The target is 3-aminobutyryl-CoA ammonia lyase from Clostridium; the sequence shown may be only one domain of it.

Target sequence: MAFVKPEKNYETMIRVRLSSGDAHYAGELVNGSHAIELMGDAATELMIMHDGNEGQCIGYDTIQFTAPMYAGDFLEVAARIIGIEGNKRKVQCRAFKIATNARIKEQDSAVDVLETPVMTSEAIATYVVPEK

Starting antibody, heavy and light variable domains, each numbered sequentially: VH: DVQLQESGPSLVKPSQTLSLTCSVTGDSVSSDYWSWIRKFPGNRLEYMGYVFGRGYTFYNPSLKSRISITRDTSKNQYYLDLNSVTTEDTATYYCANEDLDYWGQGTLVTVSA VL: DIVLTQSPATLSVTPGNSVSLSCRASQSINDLLHWYQQKSHESPRLLIKYATSRESGIPSRFRGRGRGTRFRLSINSVETEDFGMYFCQQFLTSPTTFGGGTKLEIK

All structures and binding outcomes described here are computed predictions; none has been measured.

### Trial 1: light T96Y

Does T96Y make this antibody a better binder? Thr96 sits in CDR-L3 of the light chain and has no steady contact with the target, so the substitution puts a large aromatic side chain with a hydroxyl where a small one was idle.

No, it is predicted to be no different, and the starting design remains the baseline. The new Tyr96 does find partners, hydrogen bonding to the target's Gln92 and Arg94. Nearby, light Thr93 also comes to rest on target Thr62. Perhaps these polar contacts merely replace ones the side chains made with water, which would leave little net gain.

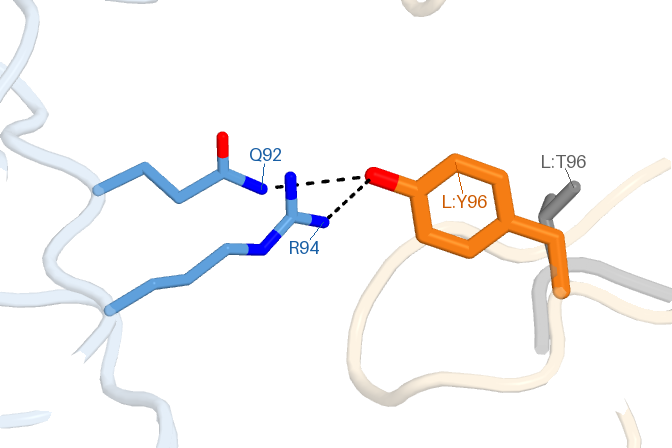
Light T96Y with the old side chain in gray, the new one in orange, and the target's Gln92 and Arg94 in blue. The close-ups each come from a single predicted structure, whose polar contacts are dashed; the description keeps to bonds found in a majority of the models.

### Trial 2: heavy N97D

Is this binder improved by N97D? Heavy Asn97 lies in CDR-H3 and makes no steady contact with the target. The substitution keeps the side chain about the same size but gives it a negative charge.

It appears not; the prediction shows no change, and the baseline stays as it was. Asp97 now forms a salt bridge with the target's Lys5. The pairing is chemically sensible, yet a salt bridge at a surface often gains little, because both charges must give up water to meet. That may be the case here.

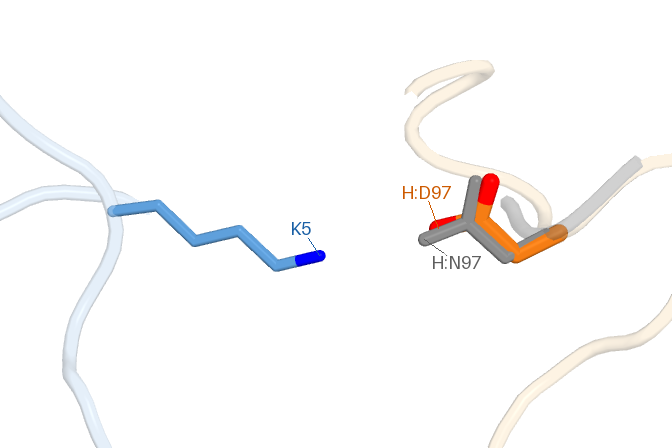
Heavy N97D beside the target's Lys5.

### Trial 3: light Y50H

Is Y50H likely to strengthen binding? Light Tyr50, in CDR-L2, is a busy residue. Its ring lies against the target's Phe3, Gly83 and Lys90, and its side chain hydrogen bonds to the backbone of target Ile82. Histidine is smaller, but it is still aromatic and still able to hydrogen bond.

No, it is probably neutral by this prediction, so the baseline keeps its tyrosine. His50 still packs against Phe3 and still bonds to the backbone of Ile82, while the contacts with Gly83 and Lys90 disappear. Light Phe91 now touches Ile82 as well. The likely reason for the even result is that histidine preserves both kinds of interaction, aromatic and polar.

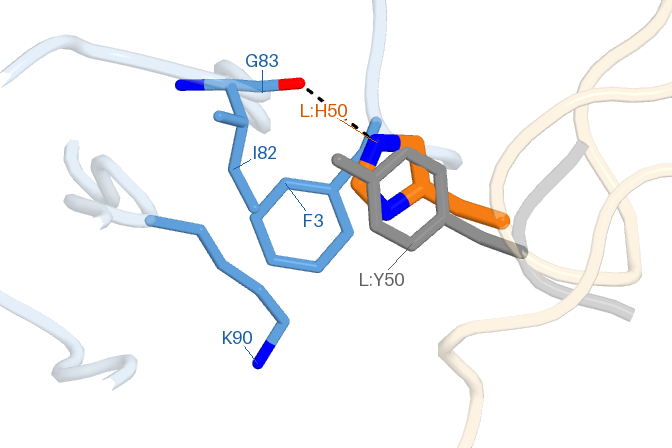
Light Y50H with the target's Phe3, Ile82, Gly83 and Lys90.

### Trial 4: light P95L

P95L for this binder: is it worth trying? Light Pro95 is in CDR-L3, next to Ser94, which hydrogen bonds to the target's Glu122. Pro95 itself has no steady contact with the target. The substitution trades a rigid, ring-closed residue for a flexible, greasy one.

Probably, yes. A gain in binding is predicted, and the design with Leu95 becomes the new baseline. Leu95 does not touch the target either. What changes is around it: light Ser94 gains a hydrogen bond to target Arg94, while light Ser53 loses its bond to the backbone of Phe3. The benefit is therefore presumably indirect, perhaps through the loop that residue 95 shares with Ser94, but the contacts do not settle it.

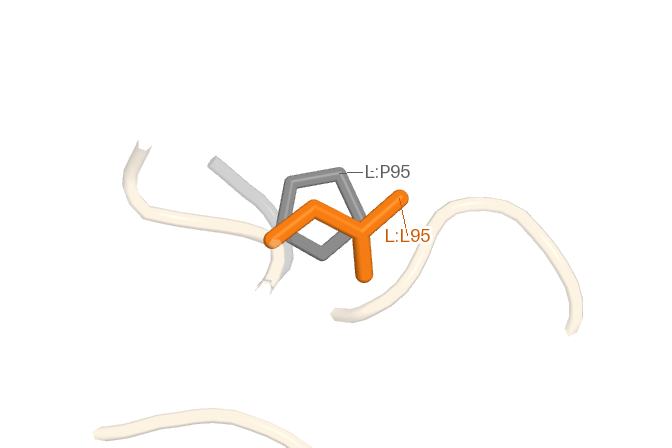
Light P95L, with no target residue close enough to be drawn.

### Trial 5: heavy S31R

How does S31R change binding to the target? Heavy Ser31 is in CDR-H1, at the edge of the interface, where it only grazes the target's Asn9 and Glu11. Arginine brings length and a positive charge close to an acidic residue.

It is predicted to leave binding as it is, and the baseline is unchanged. Despite the opposite charges, Arg31 makes no salt bridge with Glu11; it skims that residue and no longer reaches Asn9. Light Leu92 also loses its contact with target Asp61. A long charged side chain that finds no firm partner would be expected to add little.

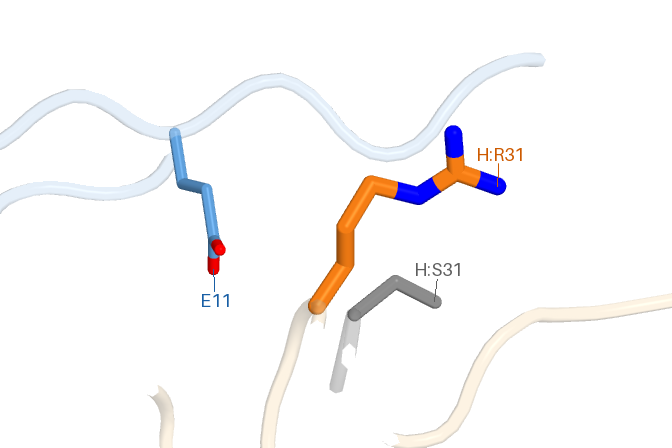
Heavy S31R near the target's Glu11.

### Trial 6: heavy Y56G

Does Y56G make this antibody a better binder? Heavy Tyr56, in CDR-H2, is well engaged in the baseline. It packs against the target's Met13, Glu76, Phe96, Ile98 and Pro117, and hydrogen bonds to Glu76. Glycine removes the entire side chain.

Yes, it does, according to the prediction, and the glycine version is the new baseline. Gly56 is left only brushing Phe96 and Pro117, but its neighbors shift. Heavy Tyr50 now packs against Phe96, heavy Arg54 against Met13, and the backbone of heavy Asp32 hydrogen bonds to Glu11. Heavy Phe52 gives up Met13. One inference is that removing the bulky ring lets these neighbors settle better, though a tally of contacts alone would not have foretold a gain.

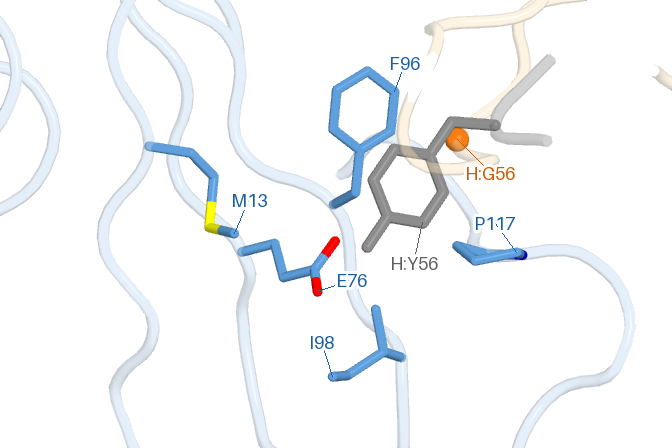
Heavy Y56G with the target's Met13, Glu76, Phe96, Ile98 and Pro117.

### Trial 7: light K49V

Is this binder improved by K49V? Light Lys49 is a framework residue just before CDR-L2. It has only slight contact with the target's Lys5, another positive charge. Valine is shorter, uncharged and greasy.

It appears so; better binding is predicted, and Val49 joins the baseline. Val49 packs against Lys5, as does light Leu46. Light Tyr50 adds a contact with target Val4, and light Ser53 regains its hydrogen bond to the backbone of Phe3. The salt bridge between heavy Asp99 and Lys5 is lost. The probable reason is that valine removes a positive charge from beside Lys5 and offers a nonpolar surface to the lysine's chain.

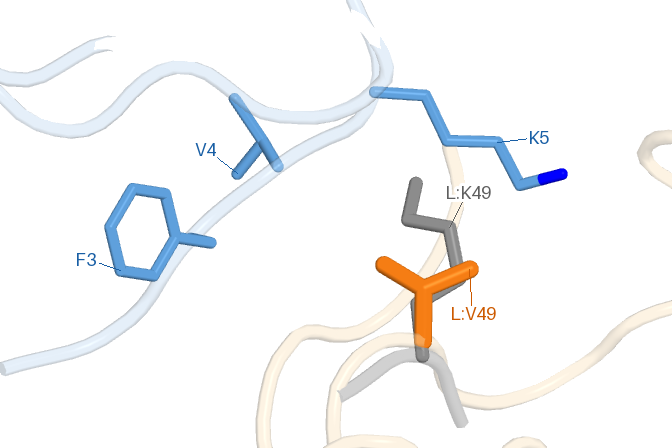
Light K49V with the target's Phe3, Val4 and Lys5.

### Trial 8: light T93I

Is T93I likely to strengthen binding? Light Thr93, in CDR-L3, packs against the target's Gln64. Isoleucine has a similar branched shape but is larger and lacks the hydroxyl.

No, probably neutral; the predicted binding does not move, and the baseline keeps Thr93. Ile93 packs against the same Gln64. Farther away, heavy Arg54 leaves Met13 and drifts toward target Arg15, a like charge. The extra grease seems to earn nothing because its partner, a glutamine, is polar.

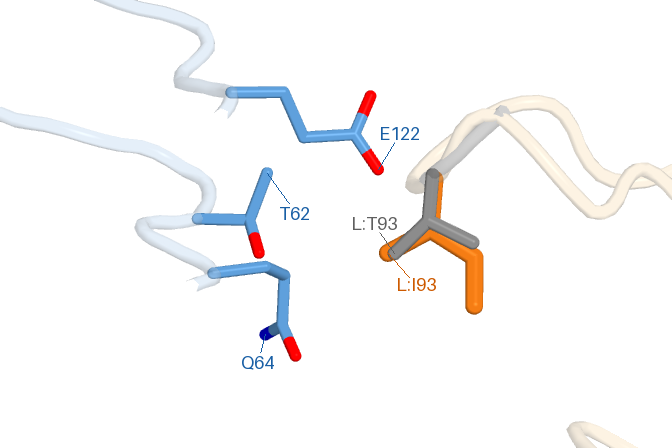
Light T93I with the target's Thr62, Gln64 and Glu122.

### Trial 9: light N30S

Thinking about N30S for the binder: worth it? Light Asn30, in CDR-L1, hydrogen bonds to the target's Asp61. Serine is smaller but also polar and uncharged.

Not for binding; no change is expected, and Asn30 stays in the baseline. Ser30 makes the same hydrogen bond to Asp61, and no other contact is altered. The simplest reading is that Asp61 accepts either short polar partner equally well.

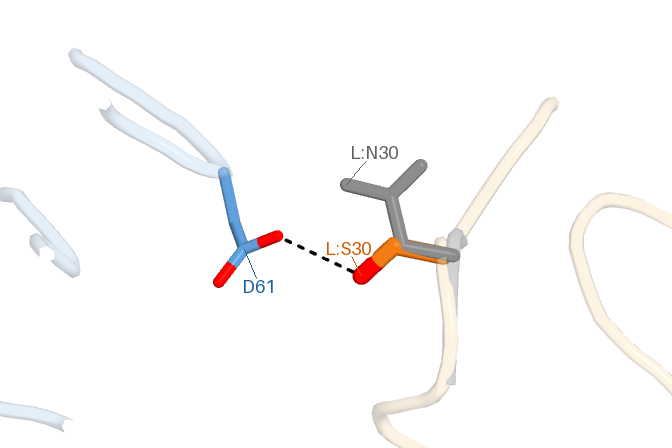
Light N30S beside the target's Asp61.

### Trial 10: heavy D99Q

Explain briefly how D99Q changes binding to the target. Heavy Asp99, in CDR-H3, packs against the target's Lys5 and forms a salt bridge with Arg80. Glutamine is longer and still polar, but has no charge.

It leaves predicted binding as it is, and the baseline retains Asp99. Gln99 packs against Arg80 instead of pairing with it, and its backbone hydrogen bonds to Lys5. Elsewhere, heavy Arg54 forms a salt bridge with target Glu76, while heavy Asp32 loses its contacts with Asn9 and Glu11. The lost and gained interactions may roughly cancel.

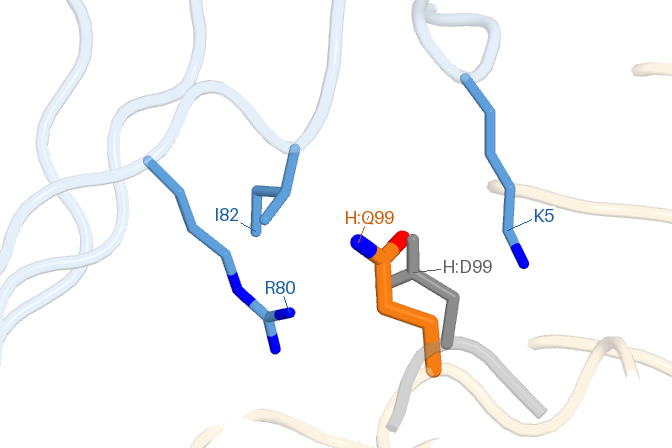
Heavy D99Q with the target's Lys5, Arg80 and Ile82.

### Trial 11: heavy S31E

Does S31E make this antibody a better binder? Heavy Ser31 in CDR-H1 still only grazes target Asn9 and Glu11. This time the substitution introduces a negative charge, the same sign as Glu11.

No, the prediction finds it no different, so Ser31 remains in the baseline. Glu31 sits close to Glu11 without a compensating partner, and light Leu46 loses its packing on Lys5. Like charges should repel, but the effect may be weak at this exposed edge; arginine at the same position was neutral too.

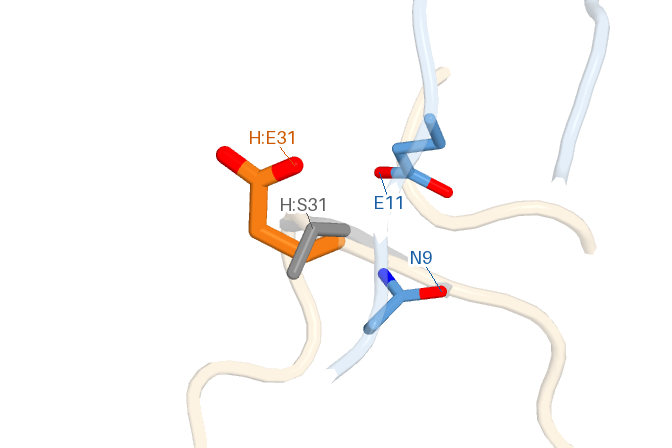
Heavy S31E with the target's Asn9 and Glu11.

### Trial 12: heavy D32H

Is this binder improved by D32H? Heavy Asp32, in CDR-H1, has mixed surroundings. It packs against the target's Asn9, its backbone hydrogen bonds to Glu11, and it has a salt bridge with Arg80, yet its negative charge also lies near that of Glu11. Histidine is larger and does not carry that negative charge.

It appears not; nothing changes in the prediction, and the baseline stands. His32 packs against Asn9 and Glu11 and hydrogen bonds to Glu11. The salt bridge with Arg80 is gone, and heavy Tyr33 also loses its contact with Arg80. Relief from repulsion at Glu11 plausibly offsets the lost attraction to Arg80.

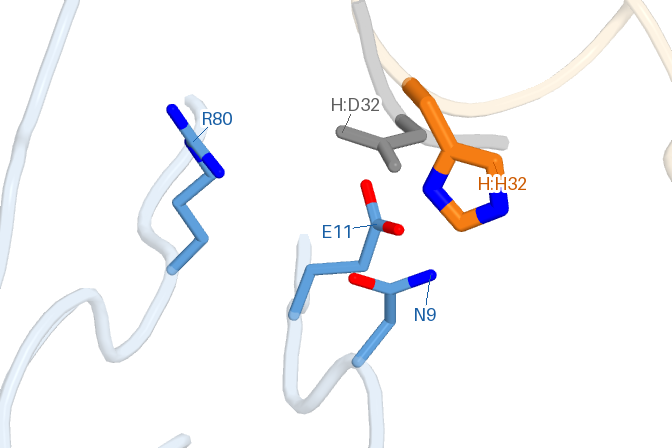
Heavy D32H with the target's Asn9, Glu11 and Arg80.

### Trial 13: light H34Q

Is H34Q likely to strengthen binding? Light His34 is in CDR-L1 but has no steady contact with the target. Glutamine replaces its ring with a flexible polar chain.

No, probably neutral by prediction, and His34 is kept in the baseline. Gln34 just reaches the target's Lys5, while light Leu46 loses its packing on that same residue. With so little contact before or after, a small effect is unsurprising.

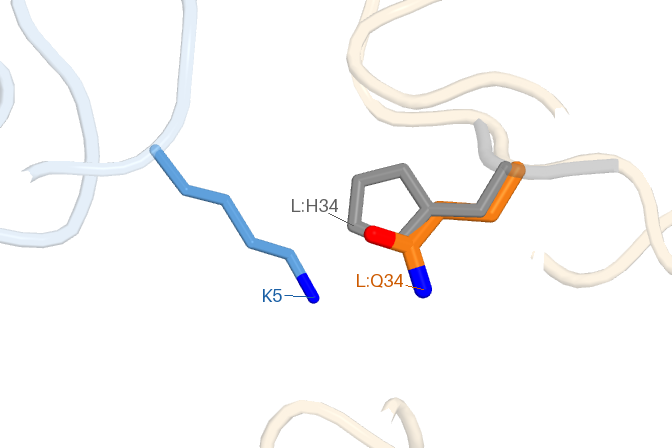
Light H34Q near the target's Lys5.

### Trial 14: light S53R

S53R for this binder: a worthwhile substitution? Light Ser53, in CDR-L2, uses its side chain to hydrogen bond to the backbone of the target's Phe3. Arginine is much longer and positively charged.

Not for binding; no change is predicted, and the baseline keeps Ser53. Arg53 gives up the bond to Phe3 and packs against Val4, displacing light Tyr50 from that residue. One contact seems to be exchanged for another of similar worth.

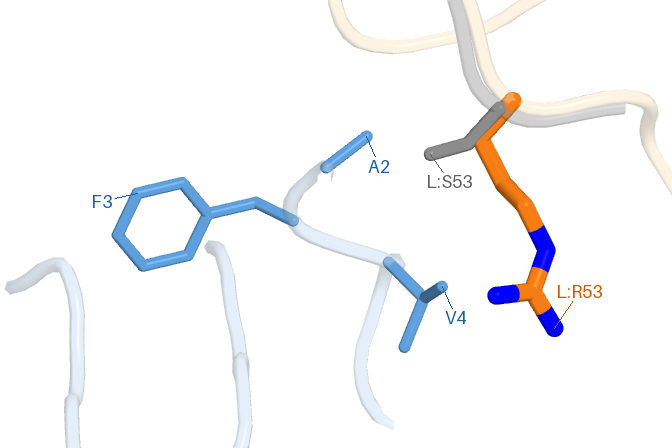
Light S53R with the target's Ala2, Phe3 and Val4.

### Trial 15: light Y50D

How does Y50D change binding to the target? Light Tyr50 now packs against the target's Phe3, Val4, Gly83 and Lys90, and its side chain hydrogen bonds to the backbone of Ile82. Aspartate is small and negatively charged.

It erodes binding, the prediction says, and the baseline keeps Tyr50. Asp50 forms a salt bridge with Lys90, but the packing on Phe3, Val4 and Gly83 and the bond to Ile82 all vanish. Light Leu46 and Leu92 also lose contacts, with Lys5 and Asp61. The likely reason is that one ion pair cannot repay the loss of a broad aromatic contact; histidine, which kept part of that contact, was neutral on an earlier baseline.

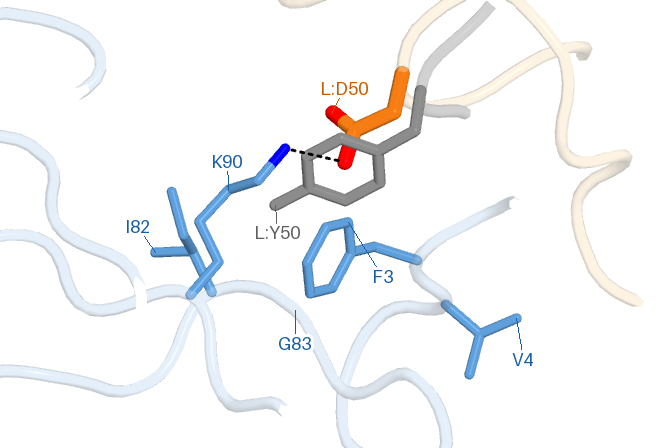
Light Y50D with the target's Phe3, Val4, Ile82, Gly83 and Lys90.

### The best design

The overall best is the baseline that stands after trial 7, carrying light P95L, heavy Y56G and light K49V. It is predicted to bind far better than the starting antibody.

Final sequence: VH: DVQLQESGPSLVKPSQTLSLTCSVTGDSVSSDYWSWIRKFPGNRLEYMGYVFGRGGTFYNPSLKSRISITRDTSKNQYYLDLNSVTTEDTATYYCANEDLDYWGQGTLVTVSA VL: DIVLTQSPATLSVTPGNSVSLSCRASQSINDLLHWYQQKSHESPRLLIVYATSRESGIPSRFRGRGRGTRFRLSINSVETEDFGMYFCQQFLTSLTTFGGGTKLEIK

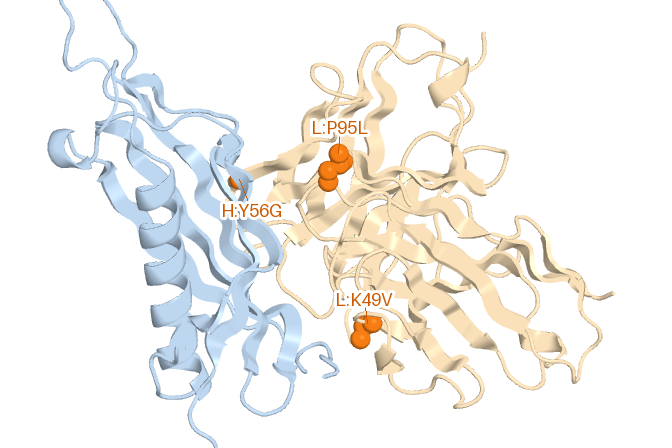
The whole final complex, with the target in pale blue, the binder in pale orange, and the side chains that differ from the start as orange spheres.

### What this target wants from a binder

The predictions favor an aromatic side chain at light 50, where the target offers Phe3, Val4, Gly83 and Lys90 for packing and the backbone of Ile82 for a hydrogen bond. Tyrosine suits it, histidine was tolerated, and aspartate is the choice to avoid. Beside it, at light 49, they favor small, nonpolar valine over lysine, which adds positive charge near Lys5.

On the heavy chain, Tyr33, Tyr50 and Phe52 supply aromatic surface around Arg80, Arg94, Ala78 and Phe96, while Glu98 pairs with both arginines. These contacts look important, but no substitution tested them. At heavy 56, glycine is favored over tyrosine, so more contact is not always better. At light 95, leucine is favored over proline, for reasons that remain unclear.

Charge needs restraint. New salt bridges to Lys5 or Lys90 did not improve predicted binding, and losing those from heavy Asp32 or Asp99 to Arg80 did not reduce it. Light 30 needs only a short polar group for Asp61. Heavy 31 and light 34, 53, 93 and 96 tolerated the changes tried, making them poor places to seek a large gain with similar substitutions.